The target is a chromo domain-containing protein from Hirsutella rhossiliensis: MQGEKLWAIEAILDSKRTKQKGFQYHILWRGFDLEQATWEPLQNVVNAHIAIRDFEKHSKNKPRPTKQEVQNARLQAQQDVEESEAME

The starting binder is an antibody Fv: VH: EVQLVQSGAEVKKPGESLKISCQAFGYTFTFFDIEWIRQMPGQGLEWIGLILPAKDMTNYNENFKGQATLSADKSSSTAYLQWSSLKASDTAMYFCARLNAFDPGDLYYDYWGQGTMVTVSS VL: DVVMTQTPLSLPVTPGEPASISCTSGQSLVNRYGITLLHWYLQKPGQSPKLLIYKVSDRYSGVPDRFSGSGSGTDFTLKISRVEAEDVGVYFCSQSLQVPVTFGQGTKLEIK

The site includes the target's Glu4 to Ala11, Trp29 to Phe32, Glu40, Asn47 to Asp54 and a helix bearing Val81. H: and L: mark the binder's heavy and light chains, each numbered sequentially; unprefixed residues are the target's. All structures and binding changes are computed, and none is confirmed by measurement. Each mutant is compared with the baseline, the best design so far.

The first mutant has histidine in place of H:Thr28, leucine in place of L:Arg32 and aspartate in place of L:Ser96. The model suggests that affinity stays about where it was. Histidine reaches Val81 and hydrogen-bonds to Glu85, but the light chain loses a salt bridge to Glu10 and a backbone hydrogen bond to Arg30. Gains and losses may cancel.

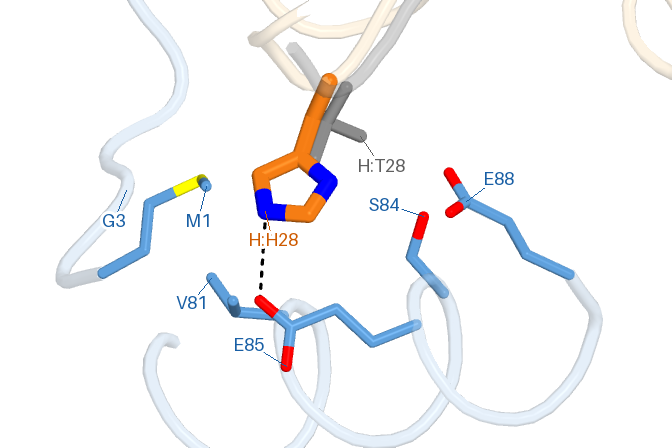
Histidine in place of H:Thr28 near Val81, Ser84 and Glu85, with the old side chain gray, the new one orange and target residues blue. Only one of the repeated predictions is pictured each time, with dashes for its possible hydrogen bonds; the text counts only contacts that most of the models share.

With phenylalanine in place of H:Tyr27, methionine in place of H:Ala54 and glutamine in place of H:Leu107, predicted affinity is maintained. Position 27 had little contact to lose, methionine rests on Trp7 as alanine did, and glutamine trades packing against Arg30 for a hydrogen bond. The baseline stands.

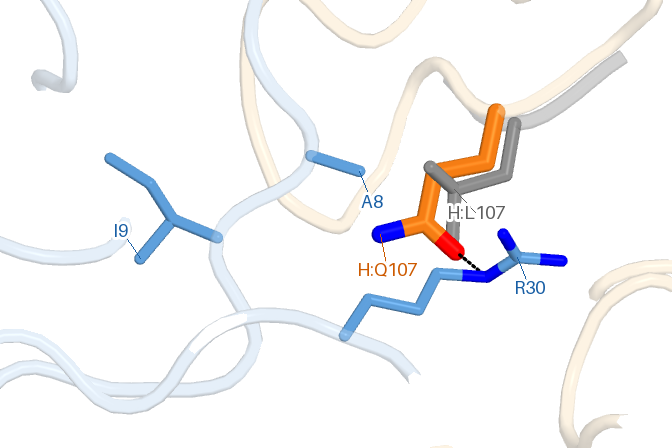
Glutamine in place of H:Leu107, with Ala8, Ile9 and Arg30.

With arginine in place of H:Phe31, the binder is predicted to hold the target less firmly. Backbone pairing with Leu6 survives, and contacts with Gly3 and Trp7 appear, but packing on Glu4 goes. Farther off, H:Asp103 loses its hydrogen bond to Ile50 and H:Pro104 leaves Ala51. A flat ring probably seats better between Lys5 and Val81 than a flexible, charged chain.

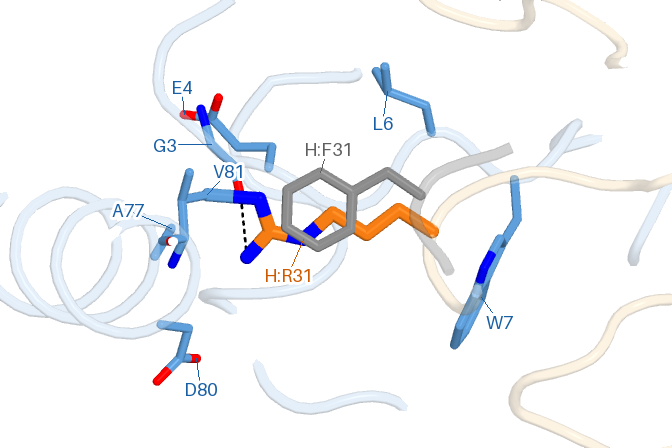
Arginine in place of H:Phe31, with Gly3, Glu4, Leu6 and Val81.

The next mutant carries tryptophan in place of H:Thr30. Its modelled grip is essentially unchanged. The backbone hydrogen bond to Trp7 persists, and the added contact with small, polar Ser84 seems to offer the large ring little.

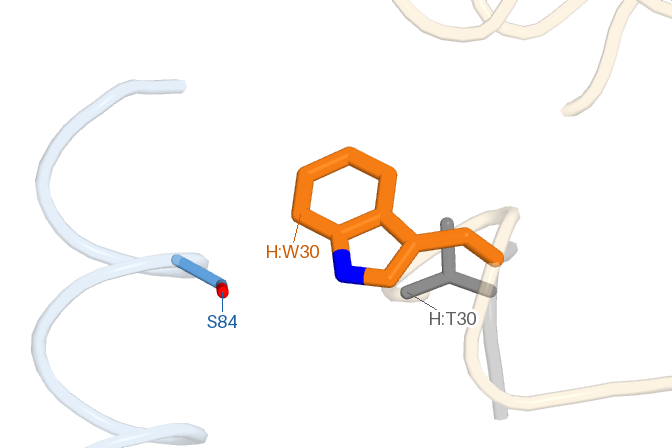
Tryptophan in place of H:Thr30, with Ser84.

The model suggests that isoleucine in place of H:Thr28 leaves affinity higher than before. Threonine only grazed Ser84 and Glu88, whereas isoleucine lies against Val81 and Ser84. Swapping a hydroxyl for more hydrocarbon plausibly buries more of this helix's nonpolar surface. This mutant becomes the baseline.

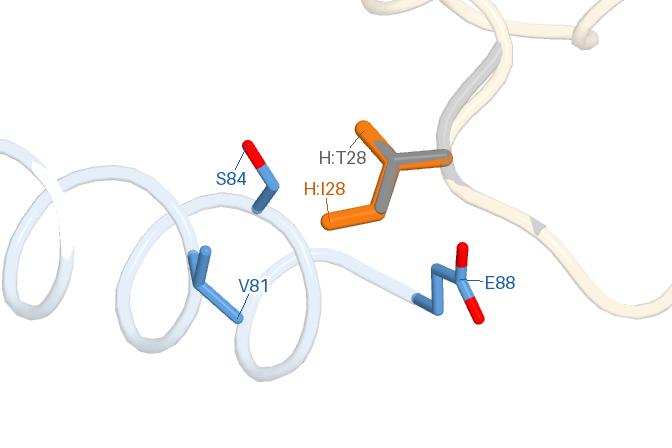
Isoleucine in place of H:Thr28, with Val81, Ser84 and Glu88.

Computed affinity following lysine in place of L:Arg32 is maintained. In this baseline the arginine merely brushes Ala11, while lysine forms a salt bridge with Asp54. Water may compete for the charges enough to offset the new pairing.

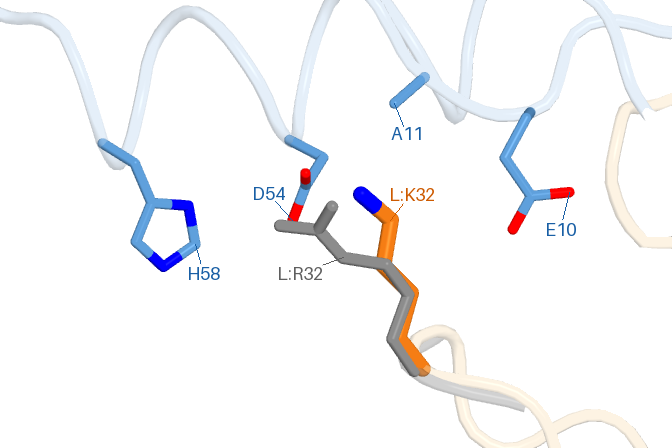
Lysine in place of L:Arg32, with Glu10, Ala11 and Asp54.

With phenylalanine in place of L:Tyr33, the binder is expected to hold the target about as firmly. The ring still covers Ile50 and Asp54, so the hydroxyl appears dispensable here. H:Asp103 loses contacts with Ala48, His49 and Ile50, and the contacts do not explain why this costs so little.

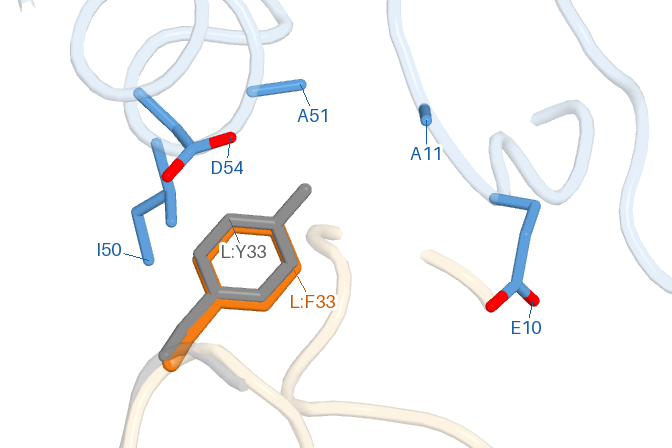
Phenylalanine in place of L:Tyr33, with Ile50, Ala51 and Asp54.

The binder is next altered by serine in place of H:Met57. Its predicted grip loosens. Methionine spanned Trp29, Phe32 and Gln36, while serine reaches only Phe32. This aromatic patch apparently needs a longer, nonpolar partner, and new L:Tyr33 contacts with Glu10 and Ala51 do not compensate.

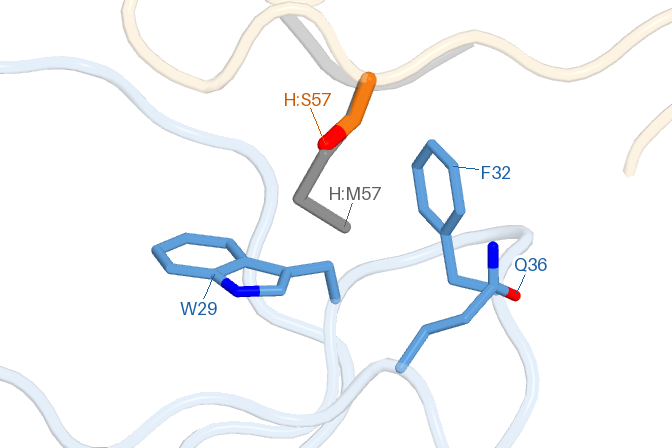
Serine in place of H:Met57, with Trp29, Phe32 and Gln36.

The model suggests that arginine in place of H:Lys55, with glycine in place of L:Val99, leaves affinity far lower. Arginine keeps lysine's packing on Trp7 and Trp29 and its salt bridge to Glu40. Glycine gives up contact with Gly31, while L:Ser96 loses its bond to Arg30 and H:Ile28 leaves Val81. Losing the valine is the likelier cause, but neither edit is tested alone.

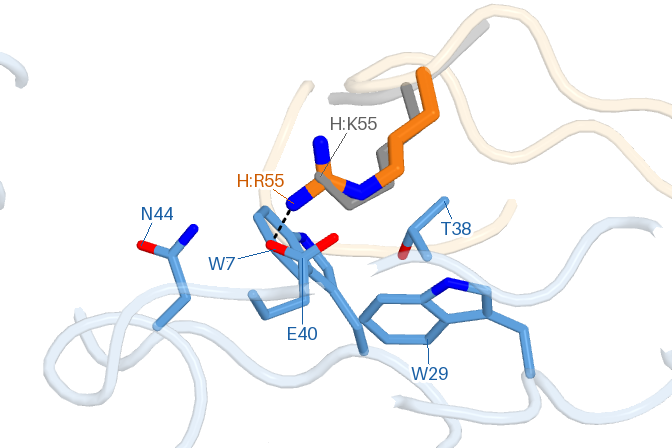
Arginine in place of H:Lys55, with Trp7, Trp29 and Glu40.

Predicted affinity following methionine in place of H:Phe32 holds steady. Both side chains lean on Leu6, which suggests that this contact needs hydrophobic bulk but no ring.

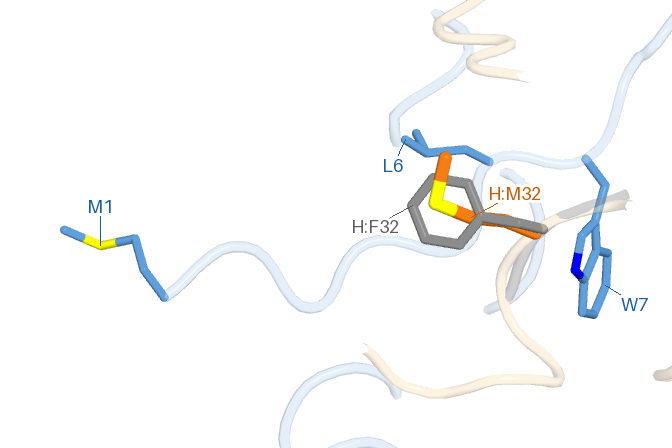
Methionine in place of H:Phe32, with Met1, Leu6 and Trp7.

With serine in place of H:Leu52, arginine in place of H:Phe102 and valine in place of H:Pro104, the modelled binder holds the target more firmly. Arginine still packs against Leu6 and now pairs its charge with Glu4. Valine keeps Ile50 and exchanges Ala51 for the more hydrophobic Ile9, and L:Tyr33 bonds to the Glu10 backbone. These gains seem to outweigh serine's withdrawal from Trp7 and Trp29 and H:Lys55's loss of Trp7 and Glu40. The credit cannot be divided, and all three edits enter the baseline.

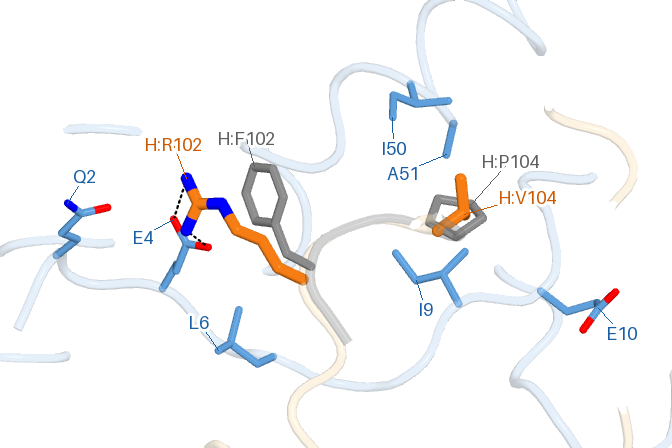
Arginine in place of H:Phe102 and valine in place of H:Pro104, with Glu4, Leu6, Ile9 and Ile50.

The following mutant takes asparagine in place of H:Asp33 and isoleucine in place of H:Pro53. Its predicted grip tightens. Position 33 only skims the target near Ala8, and position 53 has no lasting contact before or after. However, H:Lys55 regains Trp7 and its salt bridge to Glu40, so the effect may be indirect, through the shape of its loop. Both edits are carried forward.

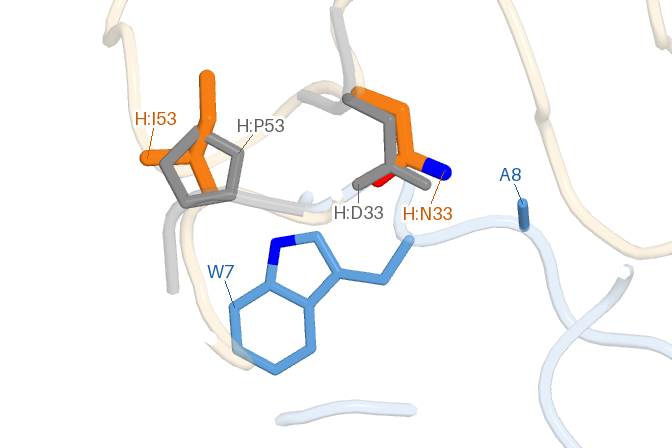
Asparagine in place of H:Asp33 and isoleucine in place of H:Pro53, with Trp7 and Ala8.

The model suggests that isoleucine in place of H:Ala101, tyrosine in place of H:Asp103 and threonine in place of L:Ile35 together lower affinity. Aspartate hydrogen-bonded to the backbone of His49, Ile50 and Ala51, where a helix begins and exposed amides typically welcome a negative charge. Tyrosine makes none of these bonds. That may explain the drop, although position 101 also trades Leu6 for Trp7, L:35 loses a faint touch on Ile50, and H:Thr30 and H:Phe31 shed contacts.

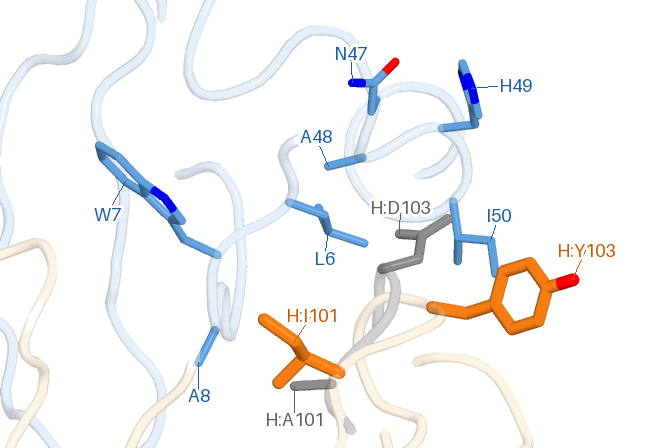
Tyrosine in place of H:Asp103 and isoleucine in place of H:Ala101, with Trp7, Ala8, His49 and Ile50.

Computed affinity following serine in place of L:Arg32 is maintained. The arginine, now paired with Asp54, gives way to a residue without lasting contact. As with the leucine and lysine mutants, salt bridges here appear to matter little.

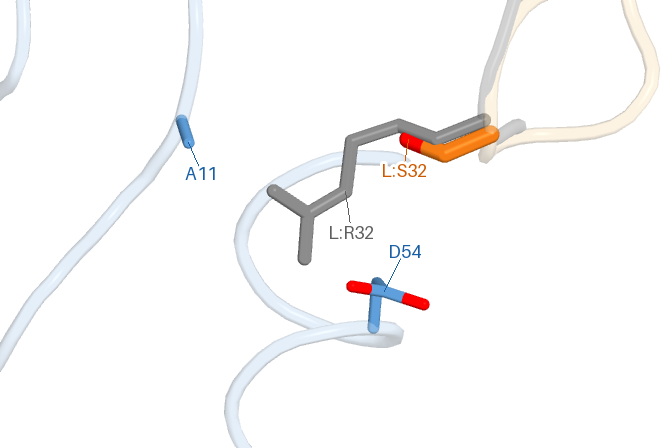
Serine in place of L:Arg32, with Ala11 and Asp54.

With arginine in place of H:Ser52 and phenylalanine in place of H:Leu107, the binder is predicted to hold the target far less firmly. Arginine reaches Trp29, and phenylalanine adds Ala8 to the Arg30 contact. Yet H:Lys55 leaves both tryptophans and H:Met57 leaves Trp29. The larger residues may crowd out established packing, though their effects cannot be separated.

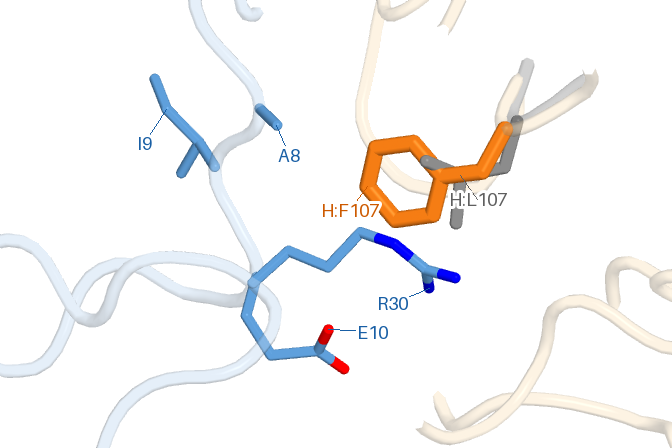
Phenylalanine in place of H:Leu107, with Ala8, Ile9 and Arg30.

The binder is then altered by leucine in place of both H:Phe32 and H:Glu35. Its modelled grip loosens greatly. Position 32 still meets Leu6, but position 35 loses its salt bridge with Arg30, probably leaving that charge poorly compensated.

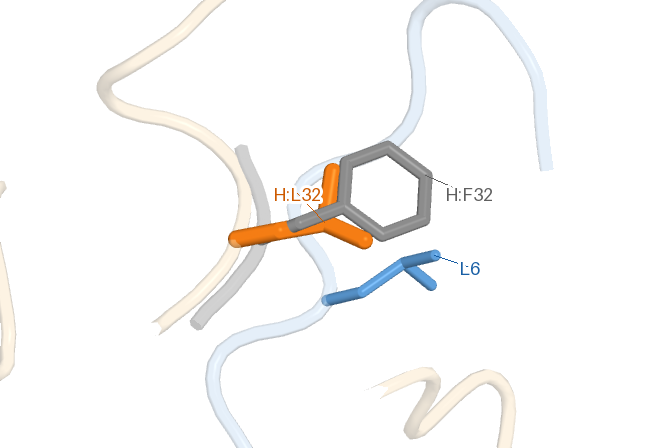
Leucine in place of H:Phe32, with Leu6.

The model suggests that glutamine in place of H:Glu35 leaves affinity lower than before. Glutamine has nearly the same shape but no charge, and the Arg30 salt bridge again disappears, despite small gains at Trp7, Gly31 and Phe32. This single edit points to the charge itself. The double leucine mutant's larger drop could stem from either of its edits.

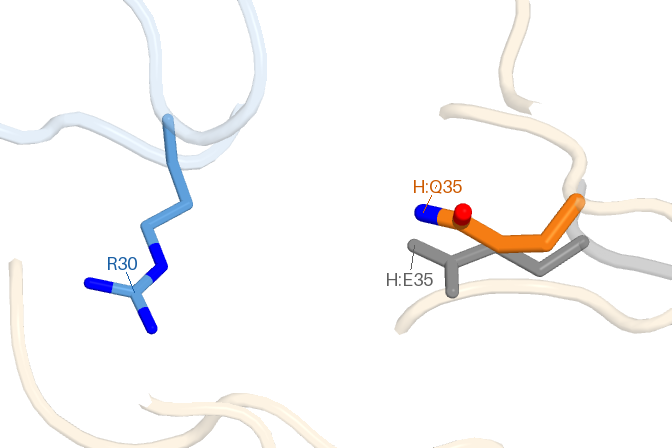
Glutamine in place of H:Glu35, with Arg30.

The best design carries H:Ile28, H:Asn33, H:Ser52, H:Ile53, H:Arg102 and H:Val104, and is predicted to bind far better than the start: VH: EVQLVQSGAEVKKPGESLKISCQAFGYIFTFFNIEWIRQMPGQGLEWIGLISIAKDMTNYNENFKGQATLSADKSSSTAYLQWSSLKASDTAMYFCARLNARDVGDLYYDYWGQGTMVTVSS VL: DVVMTQTPLSLPVTPGEPASISCTSGQSLVNRYGITLLHWYLQKPGQSPKLLIYKVSDRYSGVPDRFSGSGSGTDFTLKISRVEAEDVGVYFCSQSLQVPVTFGQGTKLEIK

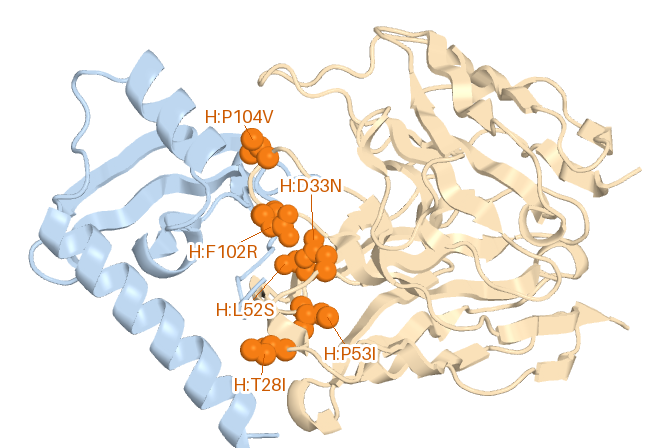
The final complex, with the target pale blue, the binder pale orange and the side chains that differ from the start as orange spheres.

For this target, the predictions favor a negative charge at H:35 facing Arg30, isoleucine at H:28 against Val81, phenylalanine at H:31 beside Lys5, and a long nonpolar side chain at H:57 over Trp29 and Phe32. With evidence only from combined edits, they also favor arginine at H:102 for Glu4, aspartate at H:103 for the backbone around Ile50, valine at H:104 and L:99, and an H:Lys55 free to reach both tryptophans and Glu40.

L:32 and H:30 tolerate quite different side chains, and H:32 accepts methionine. The predictions argue against neutralizing H:Glu35, shortening H:Met57, putting arginine at H:31, or adding bulk at H:52 and H:107 together.